# Designing a minibinder against SpoVG

The target was SpoVG, a putative septation protein from the Terrabacteria group of bacteria. The binding site lay mostly on its strands, which presented I37, F44, A46 and F57 among charged residues such as R35 and R51, and on adjoining loops bearing R16 and N40.

Target sequence, possibly a single domain of the protein: MEVTDVRLRRVNTEGRMRAIASITFDQEFVVHDVRVIDGNNGLFVAMPSKRTPDGEFRDIAHPINSGTRGKIQEAVLEAYQKAEAPQQMEYEGAGAS

Starting binder, a helical design of 82 residues: SSRRRARALLAEIADVLKEINDLMQSGKMSRRRFRRFRRRIRRLVRRFFRVVHHDKKLEDDLRDLVFEFKHYEPEFEAKQAQ

A model of the two together, with the target as the first chain:
Amino acid sequence: MEVTDVRLRRVNTEGRMRAIASITFDQEFVVHDVRVIDGNNGLFVAMPSKRTPDGEFRDIAHPINSGTRGKIQEAVLEAYQKAEAPQQMEYEGAGAS
Amino acid sequence: SSRRRARALLAEIADVLKEINDLMQSGKMSRRRFRRFRRRIRRLVRRFFRVVHHDKKLEDDLRDLVFEFKHYEPEFEAKQAQ
């Protein structure tokens, strides 16, 4: 299973969330609401979750081994770093002069 | 006020997370301690939801903290299975 695309949007929050992303696997399957969180040991990737009636958050999709977790984390965090620089769109309006 | 109580609960959860982090980094975390922290976090989250209703910003702040706790959980569980 390979990560084949990451679509990421940086967010401004007073909390610890820095981005929301969608991950495409094998060009066939998409997981939404993946988040980049600024934790005590640096940035990490949180999988989508839902609130349970008893006040917990349960992942609705997650890696089940460290290898897959690493692939996801690397891909999303790489996309996050690249998003730091995407202020400039390849867009005629910006460079029409 | 309920907003003030909510922020106090978020701060308490953040403090627990810092304590968890310190123990994880120092190698002093144990299965018993981790289970106590898990119970503590669950209790604080339940108290938060008794105070907070329909406040997306506060709920998102809580979710961020819970995500950090959940980030520690599989790593610690994996090490204990060795």
């Amino acid at each position: 299973m390979e990560v084949t695309d990451v679509r990421l949007r940086r967010v401004n929050t007073e909390g610890r969330m820095r981005a929301i992303a969608s991950i495409t696997f094998d060009q066939e399957f998409v997981v939404h609401d993946v988040r980049v969180i600024d934790g005590n040991n640096g940035l990490f990737v949180a999988m989508p979750s839902k609130r349970t009636p008893d006040g917990e958050f349960r992942d609705i999709a997650h890696p089940i081994n460290s290898g897959t977790r690493g692939k996801i984390q690397e891909a999303v965090l790489e996309a996050y770093q690249k998003a730091e620089a995407p202020q400039q769109m390849e867009y005629e309006g910006a460079g029409a002069s | 006020s309920s907003r003030r109580r909510a922020r106090a609960l978020l701060a308490e959860i953040a403090d627990v997370l810092k304590e968890i982090n310190d123990l994880m980094q120092s190698g002093k975390m144990s299965r018993r301690r981790f289970r106590r922290f898990r119970r503590r976090i669950r209790r604080l989250v339940r108290r938060f939801f008794r105070v907070v209703h329909h406040d997306k910003k506060l709920e998102d702040d809580l979710r961020d903290l819970v995500f950090e706790f959940k980030h520690y959980e599989p790593e610690f569980e994996a090490k204990q299975a060795q």

Nothing here was measured: every structure and every effect on binding was predicted.

The binder's third helix initially made most of the contacts. Its F67 rested against target I37, F44, A46 and S49, while its E68 paired with target R16 and hydrogen-bonded to N40. A script chose each round's mutations and applied them to the best design so far, called the parent sequence.

## Round 1: position 46

R to A at position 46 yielded a binder predicted to grip the target about as firmly as the parent sequence. This second-helix arginine had only grazed target D54, and alanine made no lasting contact. The long, charged side chain apparently contributed little, and the parent stayed unchanged.

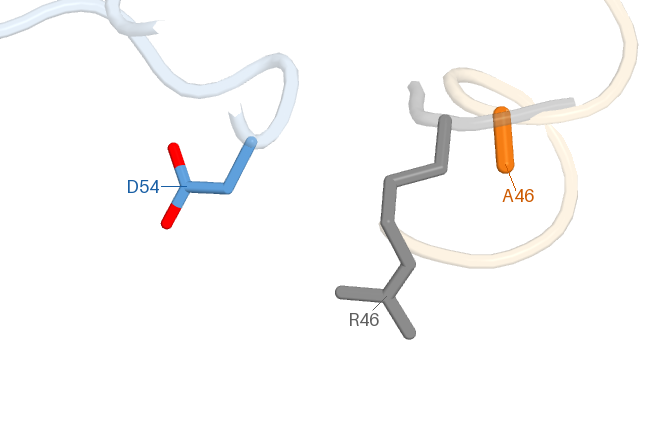
R to A at position 46 near target D54, with the old side chain in gray, the new one in orange and target residues in blue. Here and below, any dashes link polar atoms that lie close in one sampled model; the text follows the consensus of the predictions, so the two can differ.

## Round 2: position 46

With R to I at position 46, the modelled grip was essentially no tighter or looser than before. Isoleucine brushed target D54 much as arginine had. Elsewhere, binder E59 lost its salt bridge to target R51 without evident cost. Position 46 seemed indifferent to charge and size, and the mutation was not kept.

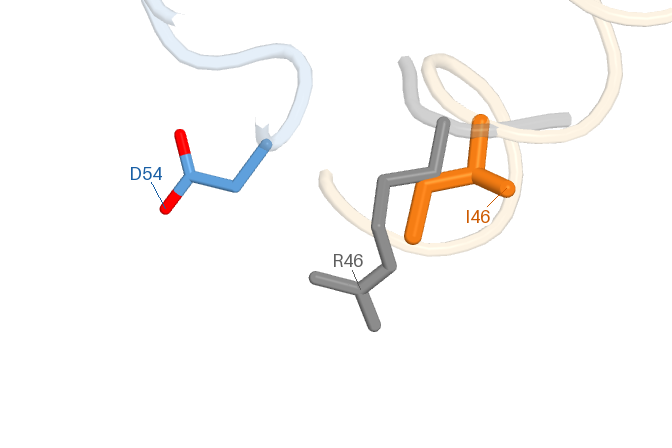
R to I at position 46, with target D54.

## Round 3: positions 25 and 72

For Q to L at position 25 with Y to S at position 72, the computed verdict was far worse. Binder Q25, in the first helix, had lightly touched target N41, and Y72, in the third, had skimmed N40 and N41. The variant could not be placed on the target reliably. Losing a polar amide or an aromatic ring beside that loop may have mattered, but the effects could not be separated. Both mutations were discarded.

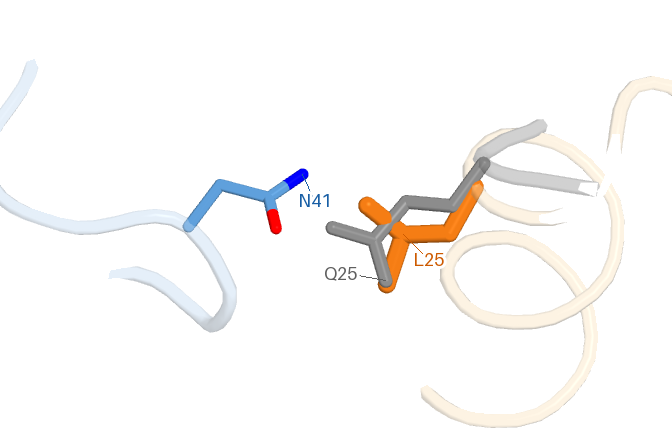
Q to L at position 25 near target N41, with the variant laid onto the earlier design's pose.

## Round 4: position 62

Grafting L to Y at position 62 onto the parent sequence greatly loosened its predicted grip. The third-helix leucine had lain against target F57, and with tyrosine no dependable binding arrangement emerged. A plausible reading was that the long, rigid side chain did not fit the space beside F57. Leucine stayed.

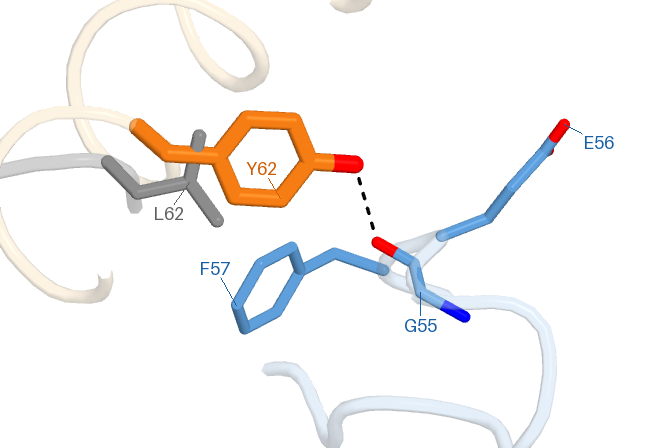
L to Y at position 62, with target G55, E56 and F57.

## Round 5: position 17

L to K at position 17 produced a binder expected to hold the target far less firmly. This first-helix leucine had made only a glancing contact with target N40, too little to explain why the variant lacked a convincing pose. Lysine might have disturbed the packing between the binder's helices, or brought an unwelcome positive charge toward target R16. It was rejected.

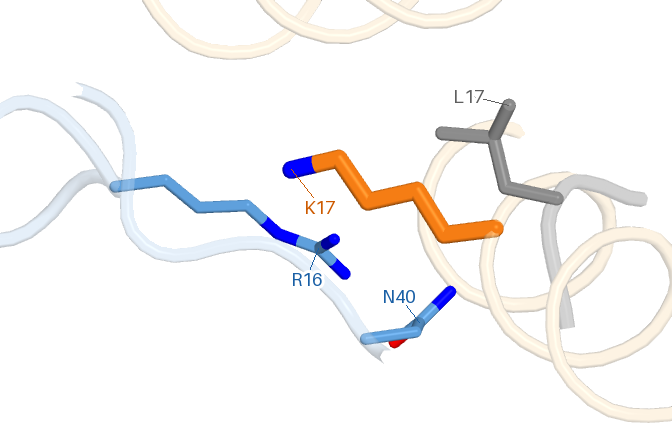
L to K at position 17 near target R16 and N40, with the variant laid onto the earlier design's pose.

## Round 6: position 42

The variant with R to S at position 42 had much the same predicted grip as its parent. From the second helix, the arginine had leaned on target E56 and formed a salt bridge with it, whereas serine kept no stable contact. Exposed salt bridges often add little because water serves both partners well, which may have applied here. The parent was retained.

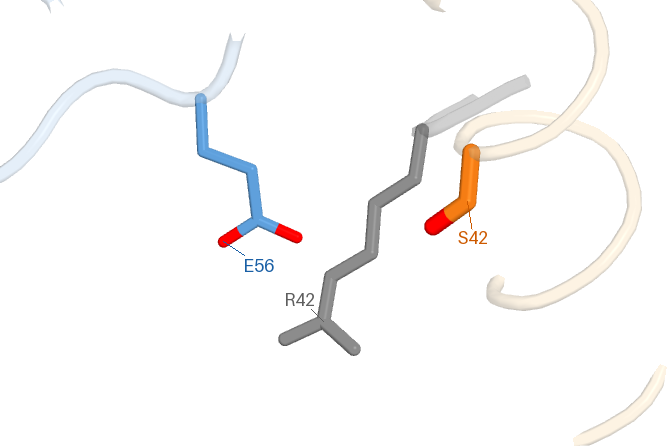
R to S at position 42, with target E56.

## Round 7: position 62

For L to H at position 62, the prediction was no real difference. Histidine gave up leucine's packing against target F57 for light touches on R51, G55 and F57. Binder V45 gained contact with target E56, and binder F49 with target P53 and D54, but the salt bridges from binder E59 to target R51 and binder E68 to target R16 disappeared.

These gains and losses may have cancelled, and the smaller ring was apparently easier to accommodate than tyrosine. The mutation was not adopted.

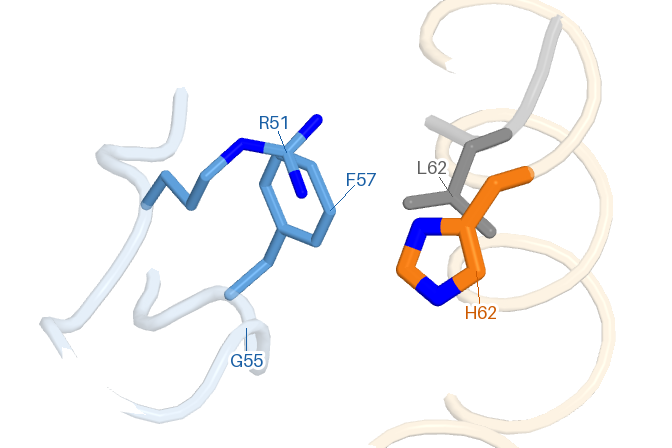
L to H at position 62, with target R51, G55 and F57.

## Round 8: positions 60 and 61

Introducing D to E at position 60 and D to N at position 61 improved the modelled grip. Both third-helix aspartates had sat at the limit of contact, D60 with target R35 and D61 with target G15. Glutamate, one carbon longer, now formed a salt bridge with R35. Asparagine, which can donate a hydrogen bond as well as accept one, bonded to the backbone of G15.

Either or both could have supplied the gain. The double mutant became the parent sequence.

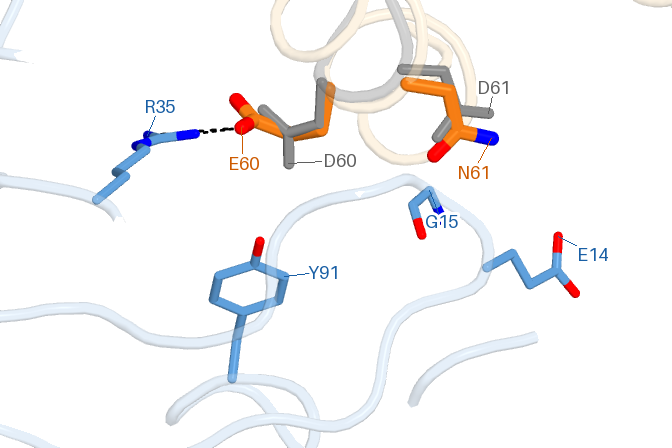
D to E at position 60 and D to N at position 61, with target E14, G15, R35 and Y91.

## Round 9: positions 64 and 70

D to N at position 64 with K to P at position 70 gave a binder predicted to grip far less firmly. Binder D64 had nestled against target R16 and M17 and hydrogen-bonded to their backbone, while binder K70 had bonded to the backbone of target F57. The variant's placement was too uncertain to interpret.

Proline was a natural suspect, since it could neither replace lysine's hydrogen bond nor sit comfortably within the third helix, but neither mutation was tested alone. Both were dropped.

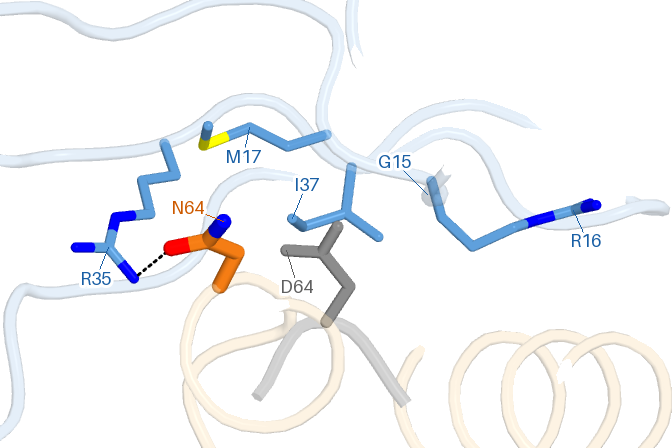
D to N at position 64, with target G15, R16, M17, R35 and I37.

## Round 10: position 42

With R to P at position 42, the computed grip was about what it had been. Like serine, proline gave up the packing and salt bridge with target E56, further suggesting that this pairing was dispensable. The contacts did not explain why a proline in the second helix cost so little. The parent stood.

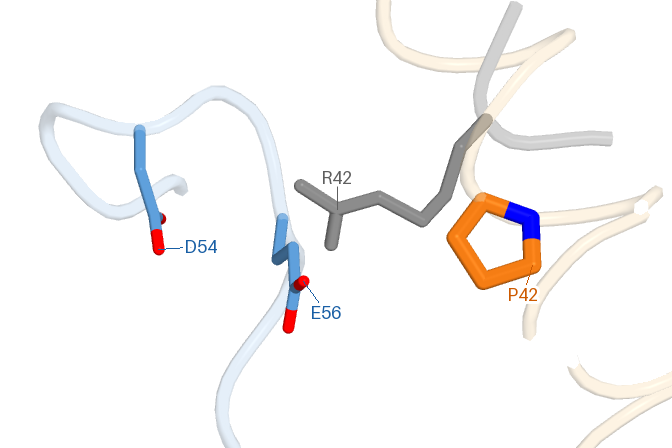
R to P at position 42, with target D54 and E56.

## Round 11: position 18

K to F at position 18 drew a prediction of worse binding. Both side chains only skimmed target N40 from the first helix, so the contacts offered no explanation. A hydrophobic ring may simply have gained nothing beside this polar loop while being harder to solvate. Lysine was kept.

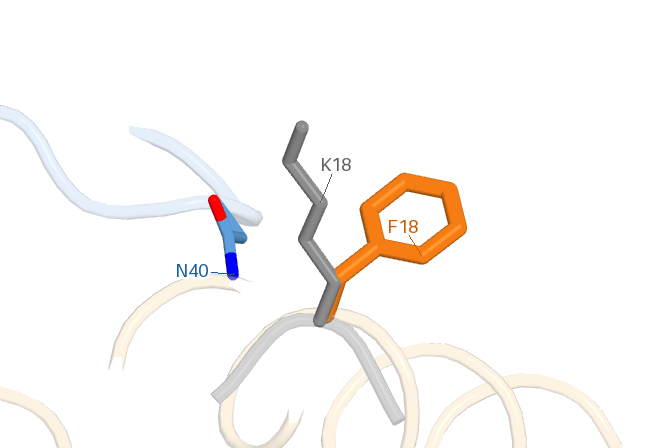
K to F at position 18, with target N40.

## Round 12: positions 70 and 72

Grafting K to M at position 70 and Y to H at position 72 onto the parent sharply weakened its expected grip, and no credible pose remained. Methionine could not donate lysine's hydrogen bond to the backbone of target F57, and histidine replaced a tyrosine that had brushed target N40.

Each position had now featured in two severe losses, but always alongside another mutation, so neither could be blamed alone. The pair was discarded.

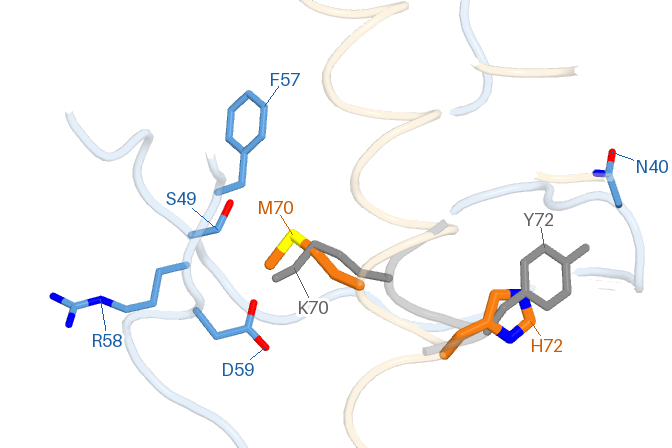
K to M at position 70 and Y to H at position 72, with target N40, S49, F57, R58 and D59.

## Round 13: position 71

H to E at position 71 yielded a binder modelled as gripping about as firmly as the parent sequence. Glutamate lay against target F44 just as histidine had, suggesting that this third-helix contact did not need a ring. Binder R7 also gained a salt bridge to target E14, and binder R63 and D64 settled against target R35 and I37 respectively. These additions brought no net benefit, and histidine remained.

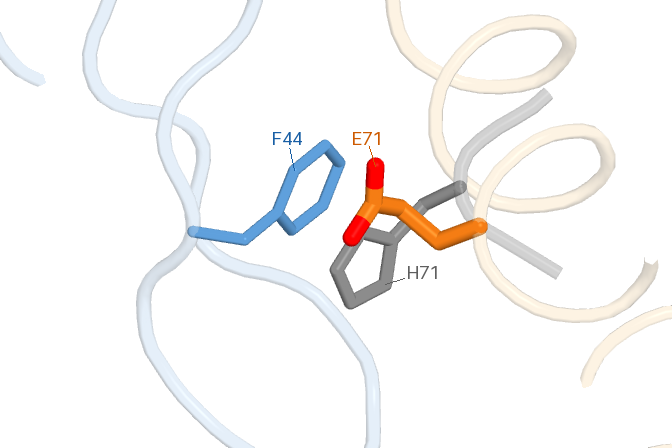
H to E at position 71, with target F44.

## Round 14: position 64

The variant with D to I at position 64 had a tighter predicted grip than before. Aspartate's packing and backbone hydrogen bonds with target R16 and M17 gave way to isoleucine packing against target I37. Binder N61 also lost its bond to target G15, and binder L65 eased away from target R16.

A hydrophobic contact thus appeared to outweigh the polar ones, perhaps because partly burying a carboxylate carries a cost that isoleucine avoids. This variant became the parent sequence.

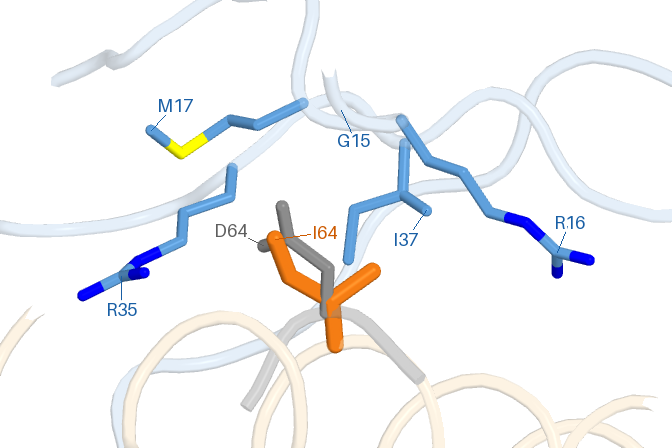
D to I at position 64, with target G15, R16, M17, R35 and I37.

## Round 15: positions 49 and 63

For F to Y at position 49 with R to Q at position 63, the computed verdict was worse. Binder F49, in the second helix, had covered target R51, G55 and F57, but tyrosine retained only R51. Binder R63 had packed against target F57 and hydrogen-bonded to the side chain and backbone of target S49. Glutamine kept the packing and removed a like-charge approach to target R35, but lost those bonds.

Binder L62 and I64 also lost their packing on target F57 and I37, although binder R42 gained some on target E56. Thinner hydrophobic coverage and the missing bonds could both have contributed. Neither mutation was isolated or kept.

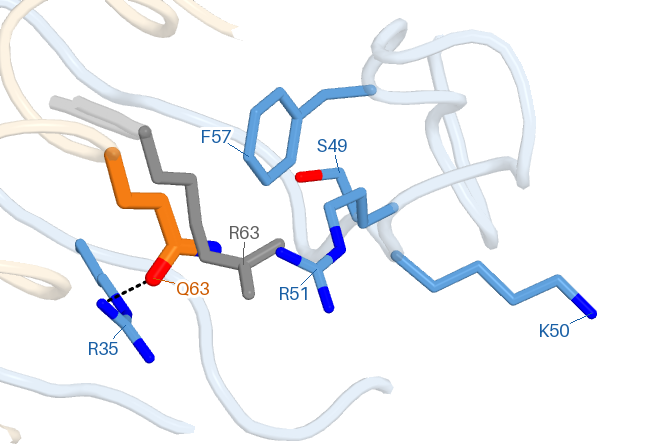
R to Q at position 63, with target R35, S49, K50, R51 and F57.

## Round 16: position 67

Placing F to R at position 67 in the parent loosened its predicted grip. Phenylalanine had occupied the largely nonpolar patch formed by target I37, F44, A46 and S49. With arginine, the binder adopted a different pose, in which the new side chain touched target F57 and formed a salt bridge with target D59. The ring had probably anchored the third helix in a way that a charged side chain could not, and it was retained.

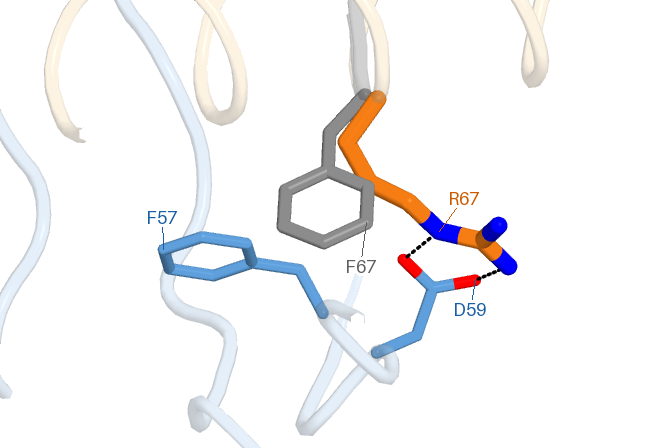
F to R at position 67 near target F57 and D59, with the old binder laid onto the new pose.

## Round 17: positions 65 and 68

L to I at position 65 with E to D at position 68 produced a binder expected to hold the target far less firmly, with no trustworthy pose. Binder L65 had only grazed target R16. Binder E68, however, had formed a salt bridge with R16, packed against target G39, N40 and F44, and hydrogen-bonded to both the side chain and backbone of N40.

Aspartate may have been too short for that network, though isoleucine's branching could also have strained the helix. Both mutations were rejected.

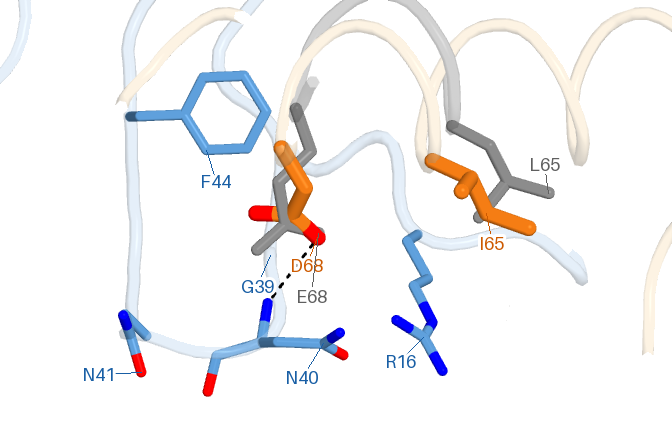
L to I at position 65 and E to D at position 68, with target R16, G39, N40, N41 and F44.

## Round 18: position 74

With P to R at position 74, the modelled grip was far tighter than before. Both residues packed against target R69, and arginine even brought like charges together, so the direct contact did not explain the gain. Nearby, binder Y72 acquired a hydrogen bond to target N40.

Removing proline may have let this part of the third helix fold more regularly and position Y72 better, although no other replacement tested that idea. The mutation was carried forward.

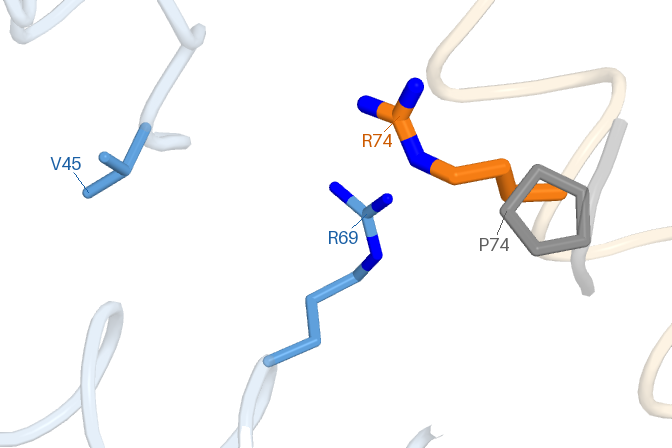
P to R at position 74, with target V45 and R69.

## Round 19: positions 53 and 75

For H to G at position 53 with E to M at position 75, the prediction was little or no difference. Binder position 53, in a loop, had no persistent target contact with either residue. In the third helix, methionine brushed target N41 where glutamate had made no lasting contact, while binder Y72 lost its bond to target N40. The parent sequence was left as it was.

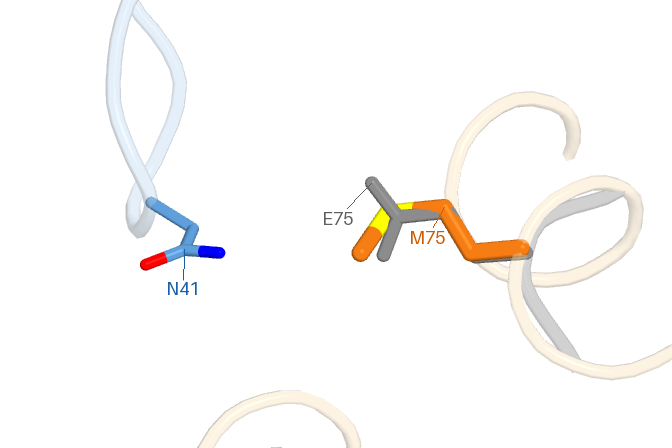
E to M at position 75, with target N41.

## The resulting design

The best design was the round 18 variant, which combined D to E at position 60, D to N at position 61, D to I at position 64 and P to R at position 74. Its interface was modelled with confidence, and it was predicted to bind far better than the starting binder.

Final sequence: SSRRRARALLAEIADVLKEINDLMQSGKMSRRRFRRFRRRIRRLVRRFFRVVHHDKKLEENLRILVFEFKHYEREFEAKQAQ

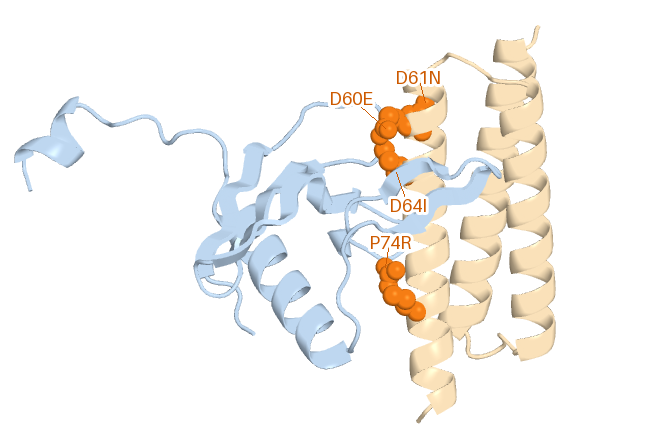
The whole final complex, with the target in pale blue, the binder in pale orange and side chains that differ from the start as orange spheres.

## What the target wanted

The predictions favored a third helix that covered the target's nonpolar strand surface. Binder position 67 suited phenylalanine, against target I37, F44, A46 and S49, and position 64 preferred hydrophobic isoleucine to aspartate beside I37. Binder F49, L62 and V66 surrounded target F57, with position 62 accepting histidine but not tyrosine.

Around this core, the favored design used long polar side chains. Binder E59, E60 and E68 paired with target R51, R35 and R16 respectively, and E68 and Y72 bonded to target N40. Binder R63 bonded to target S49, and binder K70 to the backbone of target F57. Support for these residues came from modelled contacts and combined mutations, so their individual worth remained uncertain. The clearest predicted gain came from arginine in place of proline at binder position 74.

Binder positions 42, 46 and 71 tolerated the replacements tried but gained nothing. The predictions argued against arginine at 67, tyrosine at 62, lysine at 17 and phenylalanine at 18, even though the last two positions hardly met the target. They also suggested caution over shortening binder E68 or replacing F49, R63, K70 or Y72.